# A nanobody against a DUF4352 domain

This site on a DUF4352 domain-containing protein from Actinomycetota is built mostly from β-strands. A binder must satisfy exposed backbone hydrogen-bonding groups, cover hydrophobic side chains and accommodate the charged residues among them. All structures and binding effects described here come from computer modelling, not measurement.

Target sequence: MAKVQAAILSDVAYIRDGLVYLLAGGINRVTTELPGTLNVALTVMVELEAIEFGQTHQITVKIVHADSATRVGEASGQFHSGDTSKLGPGEPMLLPLVVPLKGINLPMYGPYDIHVSVNGEPQQLLTFRALAPRR

Starting nanobody: EVQLVESGGGQVETGGSLRLSCQASGSNFNSYTMAWFRQRPGKEREFVATISSDGNLLTYGSSVKGRFTISRDNAKSTVYLQMNSLKPEDTAVYYCYADRGTDESWGQGTQVTVSS

Modelled complex:
Amino acid sequence: MAKVQAAILSDVAYIRDGLVYLLAGGINRVTTELPGTLNVALTVMVELEAIEFGQTHQITVKIVHADSATRVGEASGQFHSGDTSKLGPGEPMLLPLVVPLKGINLPMYGPYDIHVSVNGEPQQLLTFRALAPRR
Amino acid sequence: EVQLVESGGGQVETGGSLRLSCQASGSNFNSYTMAWFRQRPGKEREFVATISSDGNLLTYGSSVKGRFTISRDNAKSTVYLQMNSLKPEDTAVYYCYADRGTDESWGQGTQVTVSS
């Protein structure tokens, strides 16, 4: 089944020739006044087995303020394997996905969880903290 | 680098449909992730939909999933938003957005008004 191998937050991410290019990877803190805004890219590396090529897959990303359980954002979508012509017989694919998390309102300071699910199955949890600027 | 012009906005009744278009001009449309955002009256701009540069990932905001469909035609340098089952809450200015990491661009917006 489709499995998430890795997930990372960065300032910028994009895909070129089947590879991800990203800047400032490893974000886990956001300094902002309130109400704040999250503007990041979420990169998710999905492994697909050959039998899964040609299927439509679903991805869901939910952003929750951990202490209050308040959902602050959600994106869901579908993805496909793309070009498999260069793979050997039975060779799995590592498919990069970039989910833009732009303009997500952050109403509270503290910890946030990002839940990544593929085909209805939870696969990855990322966290970040929203912090007030120092005075 | 890329300039974006939206079209297809207008007035429609609840339950109706509209198709927005966004024409890109400039270089290298195929390298951009394309997206639609909207700004409802009195609200901040919010995410509606994206389509990756390679077309392999399409994402939607929860309020529009199942009703809106994003697509792109790279030969025409155009991205579309098909909006079905429209509700008064979908009334907004809709903005086309392009991003390839090193640069981003916004269109000027097109008004969609859904009457009850």

Numbering is sequential along each chain rather than following an antibody scheme. At the start, binder Asn56, Leu58 and Tyr60 pair backbone to backbone with target His80, Gln78 and Ser76. Each candidate is made from, and compared with, the baseline, meaning the best design so far.

## CDR2 and the target's strand edge

N56F performs on a par with the baseline in silico. Binder Asn56 bonds to target His80 through its backbone, which phenylalanine could in principle also do. The candidate cannot be placed reliably, however, so its contacts are unknown. Asparagine stays.

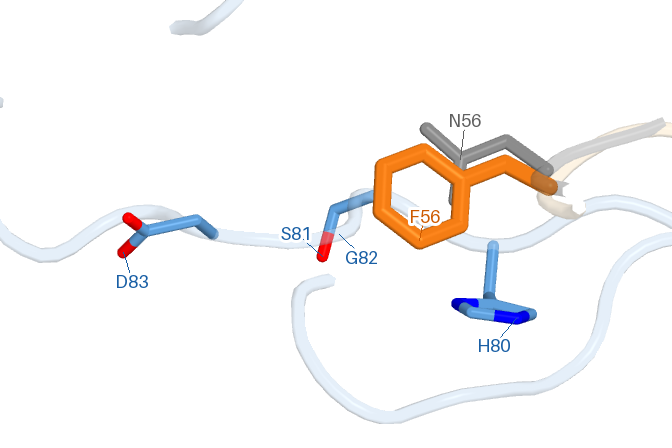
The N56F swap near target His80, Ser81 and Asp83, with the old side chain gray, the new one orange and target residues blue. Throughout, dashed lines are the polar contacts of just the one model drawn; the text follows the consensus of the predictions, so the two can differ.

N56S+T59E underperforms in silico and is dropped. In the baseline, binder Asn56 pairs with target His80 and Thr59 rests against target Gly77. A carboxylate may be costly so near that strand, but there is no dependable structure to check, and neither swap is isolated.

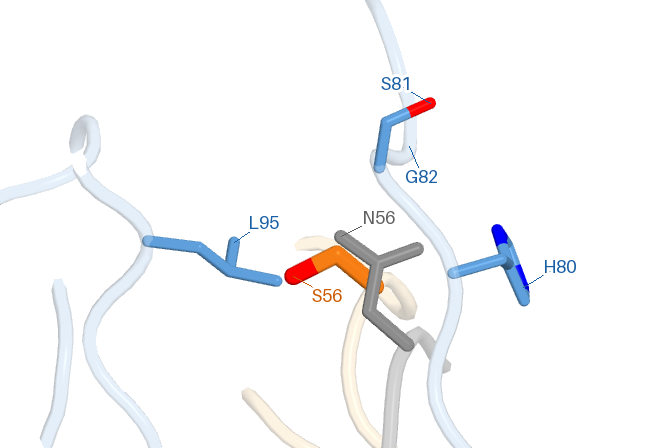
The N56S swap beside target His80, Ser81, Gly82 and Leu95.

With L57Y, the design underperforms in silico. Binder Leu57 lies against target Phe79 and Leu97, a hydrophobic patch that may not suit a larger ring with a polar hydroxyl. The candidate's placement is too uncertain to confirm this, and leucine remains.

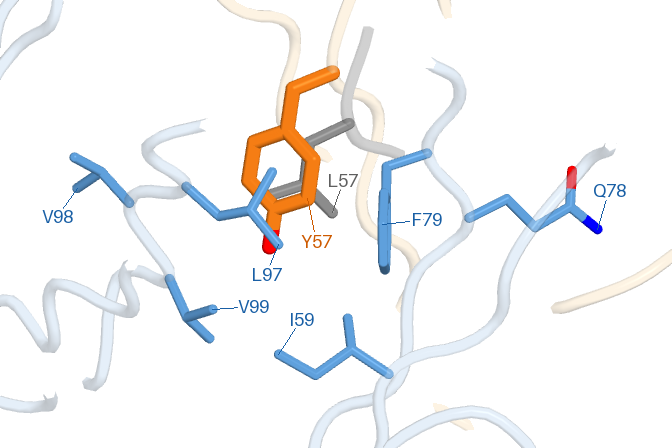
The L57Y swap among target Ile59, Phe79, Leu97 and Val99.

T50F outperforms the baseline in silico and is carried forward. Both side chains touch target Pro100, but an aromatic face can stack on a proline ring, and probably covers it better than threonine does. The gain comes even though binder Thr59 loses contact with target Gly77.

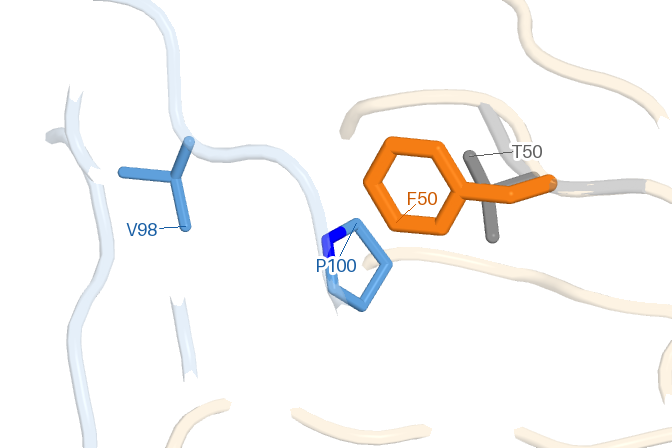
The T50F swap next to target Val98 and Pro100.

F50R+Y97Q comes out level with the baseline in silico and is not adopted. Binder Arg50 still lies against target Pro100, while the CDR3 swap removes Tyr97's hydrogen bond to target Lys102. The nanobody shifts, losing the pairing of its Tyr60 with target Ser76 but gaining contacts with target Tyr14, Ile15 and Gly77. These changes may offset one another.

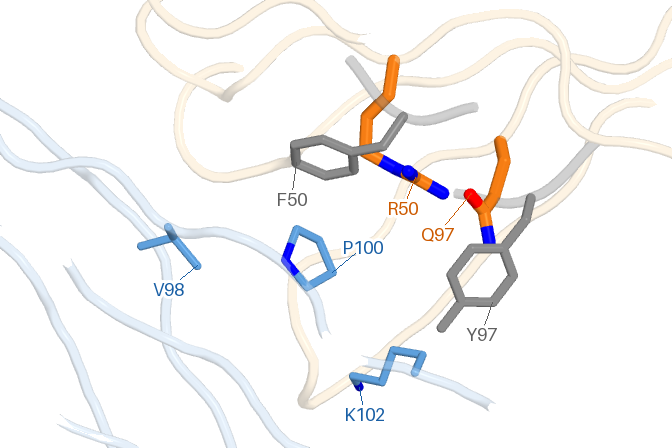
The F50R+Y97Q swaps with target Val98, Pro100 and Lys102.

L58F+G101I underperforms in silico and is set aside. Binder Phe58 keeps its backbone bond and adds packing against target Gln78 and His80, while Ile101 in CDR3 meets target Val12. Yet the nanobody moves, separating its Leu57 from target Phe79 and breaking its Tyr60 backbone pairing. Those losses may outweigh the new packing, and either swap could be responsible.

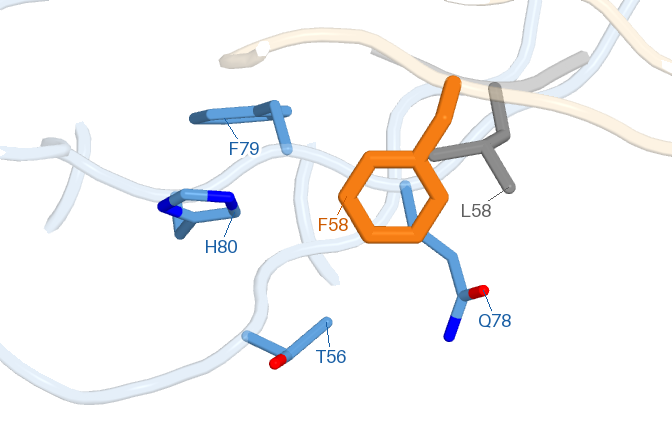
The L58F swap near target Gln78, Phe79 and His80.

The S53G candidate underperforms in silico, so serine is retained. Binder Ser53 only grazes target Ile15, and the candidate has no trustworthy bound arrangement. Glycine may loosen CDR2, but the contacts offer no explanation.

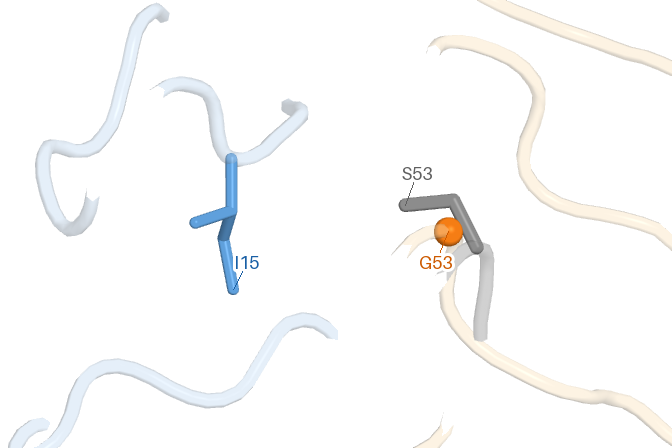
The S53G swap beside target Ile15.

## CDR1 and the framework contacts

T33D outperforms the baseline in silico by a wide margin and is kept. Neither threonine nor aspartate at this CDR1 position holds a steady contact with the target. Elsewhere, binder Phe47 and Thr59 now meet target Ala75 and binder Trp106 meets target Lys102, while binder Lys65 loses a hydrogen bond to target Ser76. The benefit appears indirect, perhaps through altered seating or longer-range electrostatics.

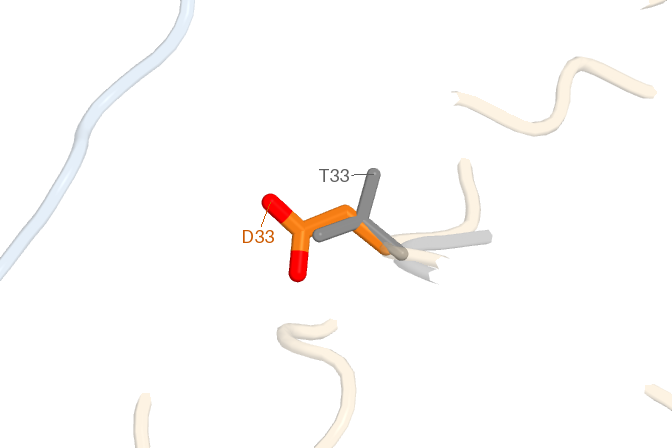
The T33D swap, with no target residue close enough to draw.

## Side-chain packing in CDR2 and CDR3

L58Q leaves performance essentially unchanged in silico, and leucine stays. Binder Gln58 preserves the backbone pairing with target Gln78 and adds another hydrogen bond to that residue. Such a bond may do little more than replace one with water.

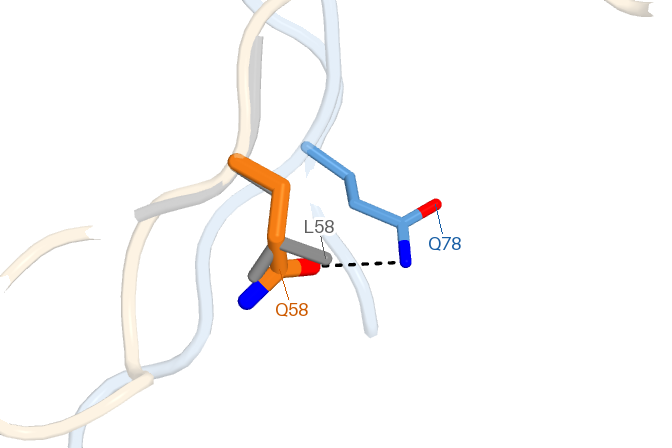
The L58Q swap alongside target Gln78.

G101I on its own underperforms severely in silico and is discarded. Binder Gly101 skims target Val12 and Tyr14, whereas isoleucine presses against target Val12, Tyr21 and Leu23. The added contacts do not explain the loss. Since both candidates carrying this swap fall behind, CDR3 may need glycine's small size or backbone freedom.

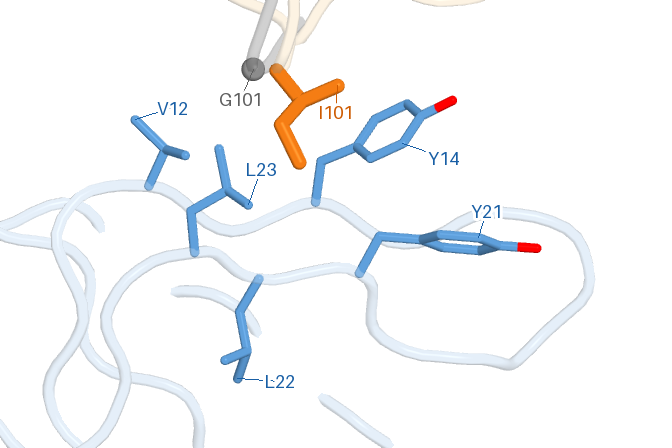
The G101I swap near target Val12, Tyr14, Tyr21 and Leu23.

In silico, L57M underperforms the baseline. Methionine retains leucine's contacts with target Phe79 and Leu97 and reaches target Val99, but binder Thr59 and Trp106 lose their packing against target Ala75 and Lys102. The compact, branched leucine probably seats the nanobody better, and it is retained.

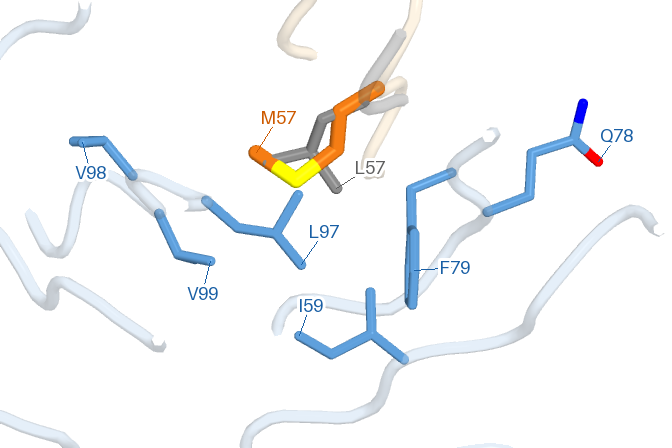
The L57M swap among target Phe79, Leu97 and Val99.

## The loops around target Arg16

S31N+R100K matches the baseline in silico and is not taken up. Binder Asn31 in CDR1 keeps serine's backbone hydrogen bond to target Arg16 and adds some packing there. In CDR3, lysine brushes target Tyr14 and Arg16 as lightly as arginine does. Both swaps are conservative, which fits the result.

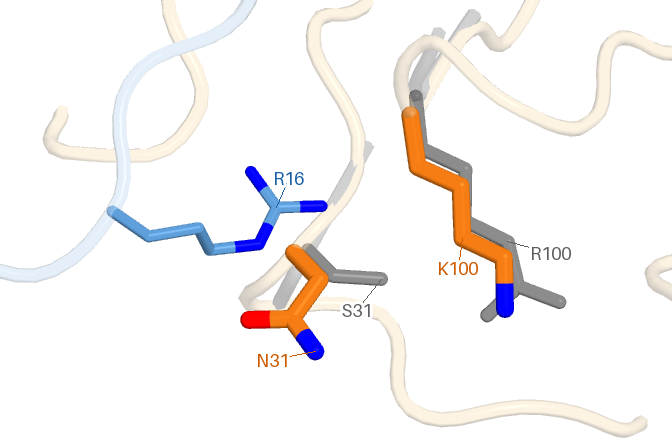
The S31N+R100K swaps around target Arg16.

S31D+D54S outperforms in silico and becomes the baseline. Binder Asp31 keeps the backbone bond to target Arg16 and also lies against it. Position 54 in CDR2 has no lasting contact before or after, but nearby binder Asn56 gains packing and a further hydrogen bond with target His80. Charge attraction or a better-settled CDR2 could contribute, and the two swaps are not separated.

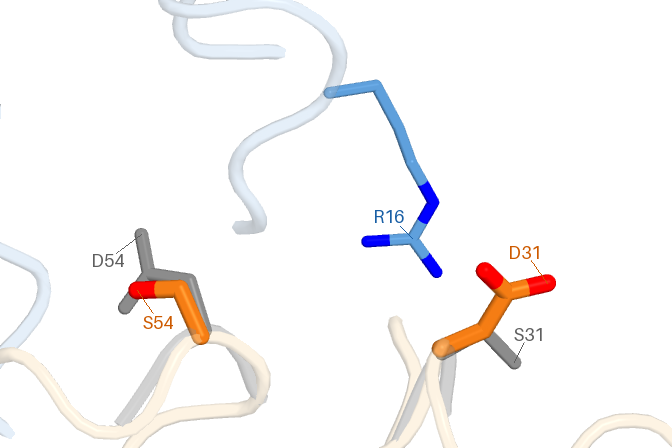
The S31D+D54S swaps with target Arg16.

D31R neither outperforms nor underperforms in silico, so aspartate remains. Binder Arg31 still rests against target Arg16, but loses the backbone bond and brings two positive charges close. Tolerance of this reversal argues against charge attraction as the main source of the preceding gain.

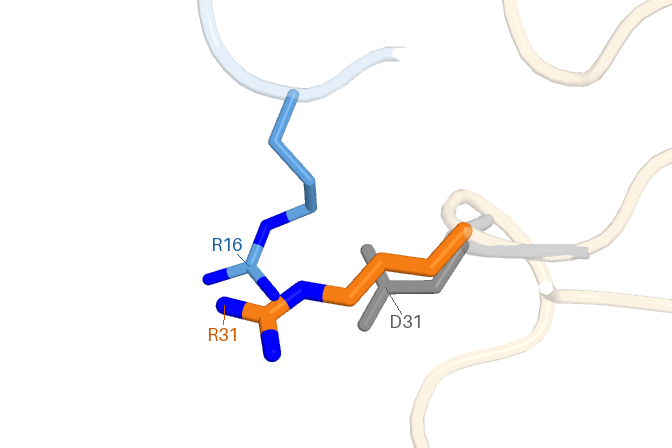
The D31R swap beside target Arg16.

D31Y+F50L underperforms heavily in silico and is rejected. Binder Tyr31 preserves both interactions with target Arg16, and Leu50 still touches target Pro100. Binder Thr102 gains contact with target Tyr14, but Thr59 and Trp106 come away from target Ala75 and Lys102. Because position 31 tolerates several other residues, losing the ring at 50 is a plausible cause. Arginine's flat end group may have substituted for it earlier in a way leucine cannot, although a penalty from tyrosine remains possible.

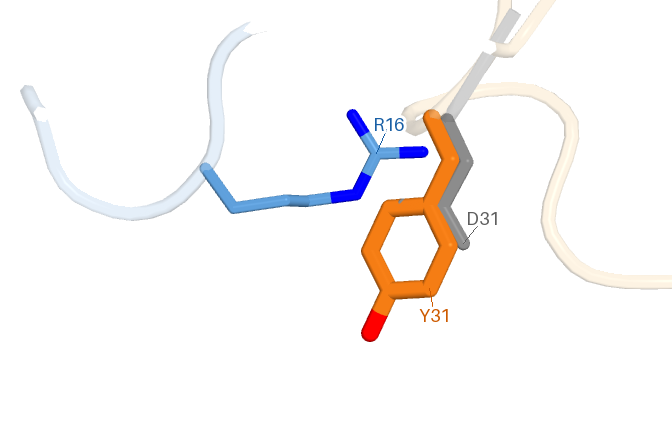
The D31Y swap next to target Arg16.

## The hydrophobic patch and target Lys102

With L57F+E104Y, the design greatly underperforms in silico, and neither swap is kept. Binder Phe57 extends beyond target Phe79 and Leu97 to Ile59 and Val99. In CDR3, the salt bridge from binder Glu104 to target Lys102 disappears, and tyrosine finds no steady partner. Binder Phe37, Phe47 and Thr59 also lose packing contacts. Crowding at 57 and the missing charge pair may both contribute.

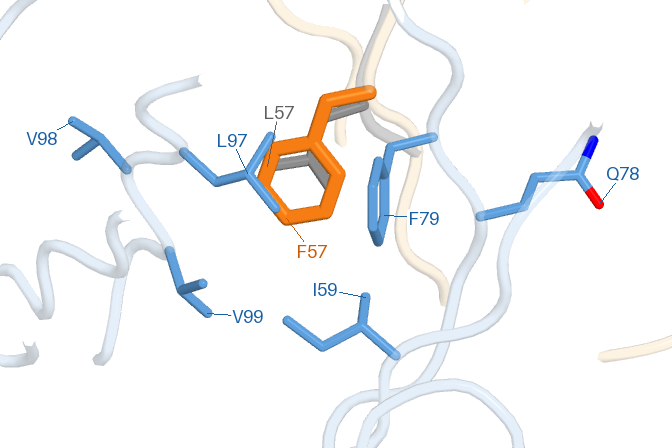
The L57F swap among target Ile59, Phe79, Leu97 and Val99.

## The whole interface

The best design carries S31D+T33D+T50F+D54S and far outperforms the starting nanobody in silico, with a confidently predicted interface.

Final sequence: EVQLVESGGGQVETGGSLRLSCQASGSNFNDYDMAWFRQRPGKEREFVAFISSSGNLLTYGSSVKGRFTISRDNAKSTVYLQMNSLKPEDTAVYYCYADRGTDESWGQGTQVTVSS

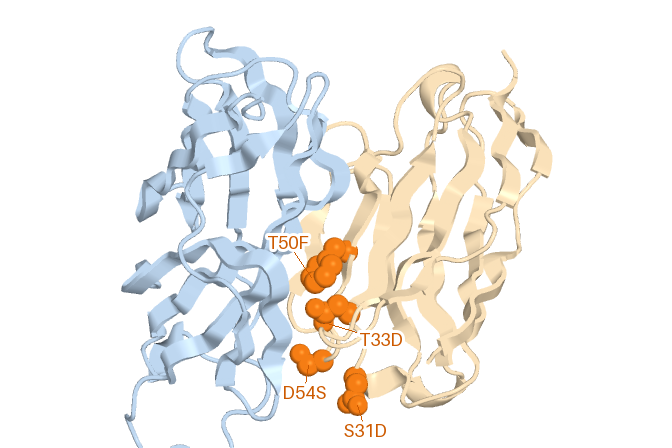
The final complex, with the target pale blue, the binder pale orange and side chains that differ from the start as orange spheres.

The predictions favor a binder whose positions 56, 58 and 60 pair with the backbone of target His80, Gln78 and Ser76. They favor leucine at 57 against target Phe79 and Leu97, and phenylalanine at 50 against target Pro100. Target Lys102 is surrounded by binder Phe37, Tyr97 and Trp106 and paired with Glu104, an aromatic and acidic setting that seems worth preserving, though no single swap tests it.

Among binder residues with little direct contact, the predictions prefer aspartate at 33, serine at 53 and glycine at 101. Asp31 and Ser54 are favored as a pair, although position 31 accepts either charge. The swaps to avoid are longer or aromatic side chains at 57, isoleucine at 101 and glycine at 53. On this target, extra contact alone is a poor guide to predicted binding, especially when it displaces existing contacts.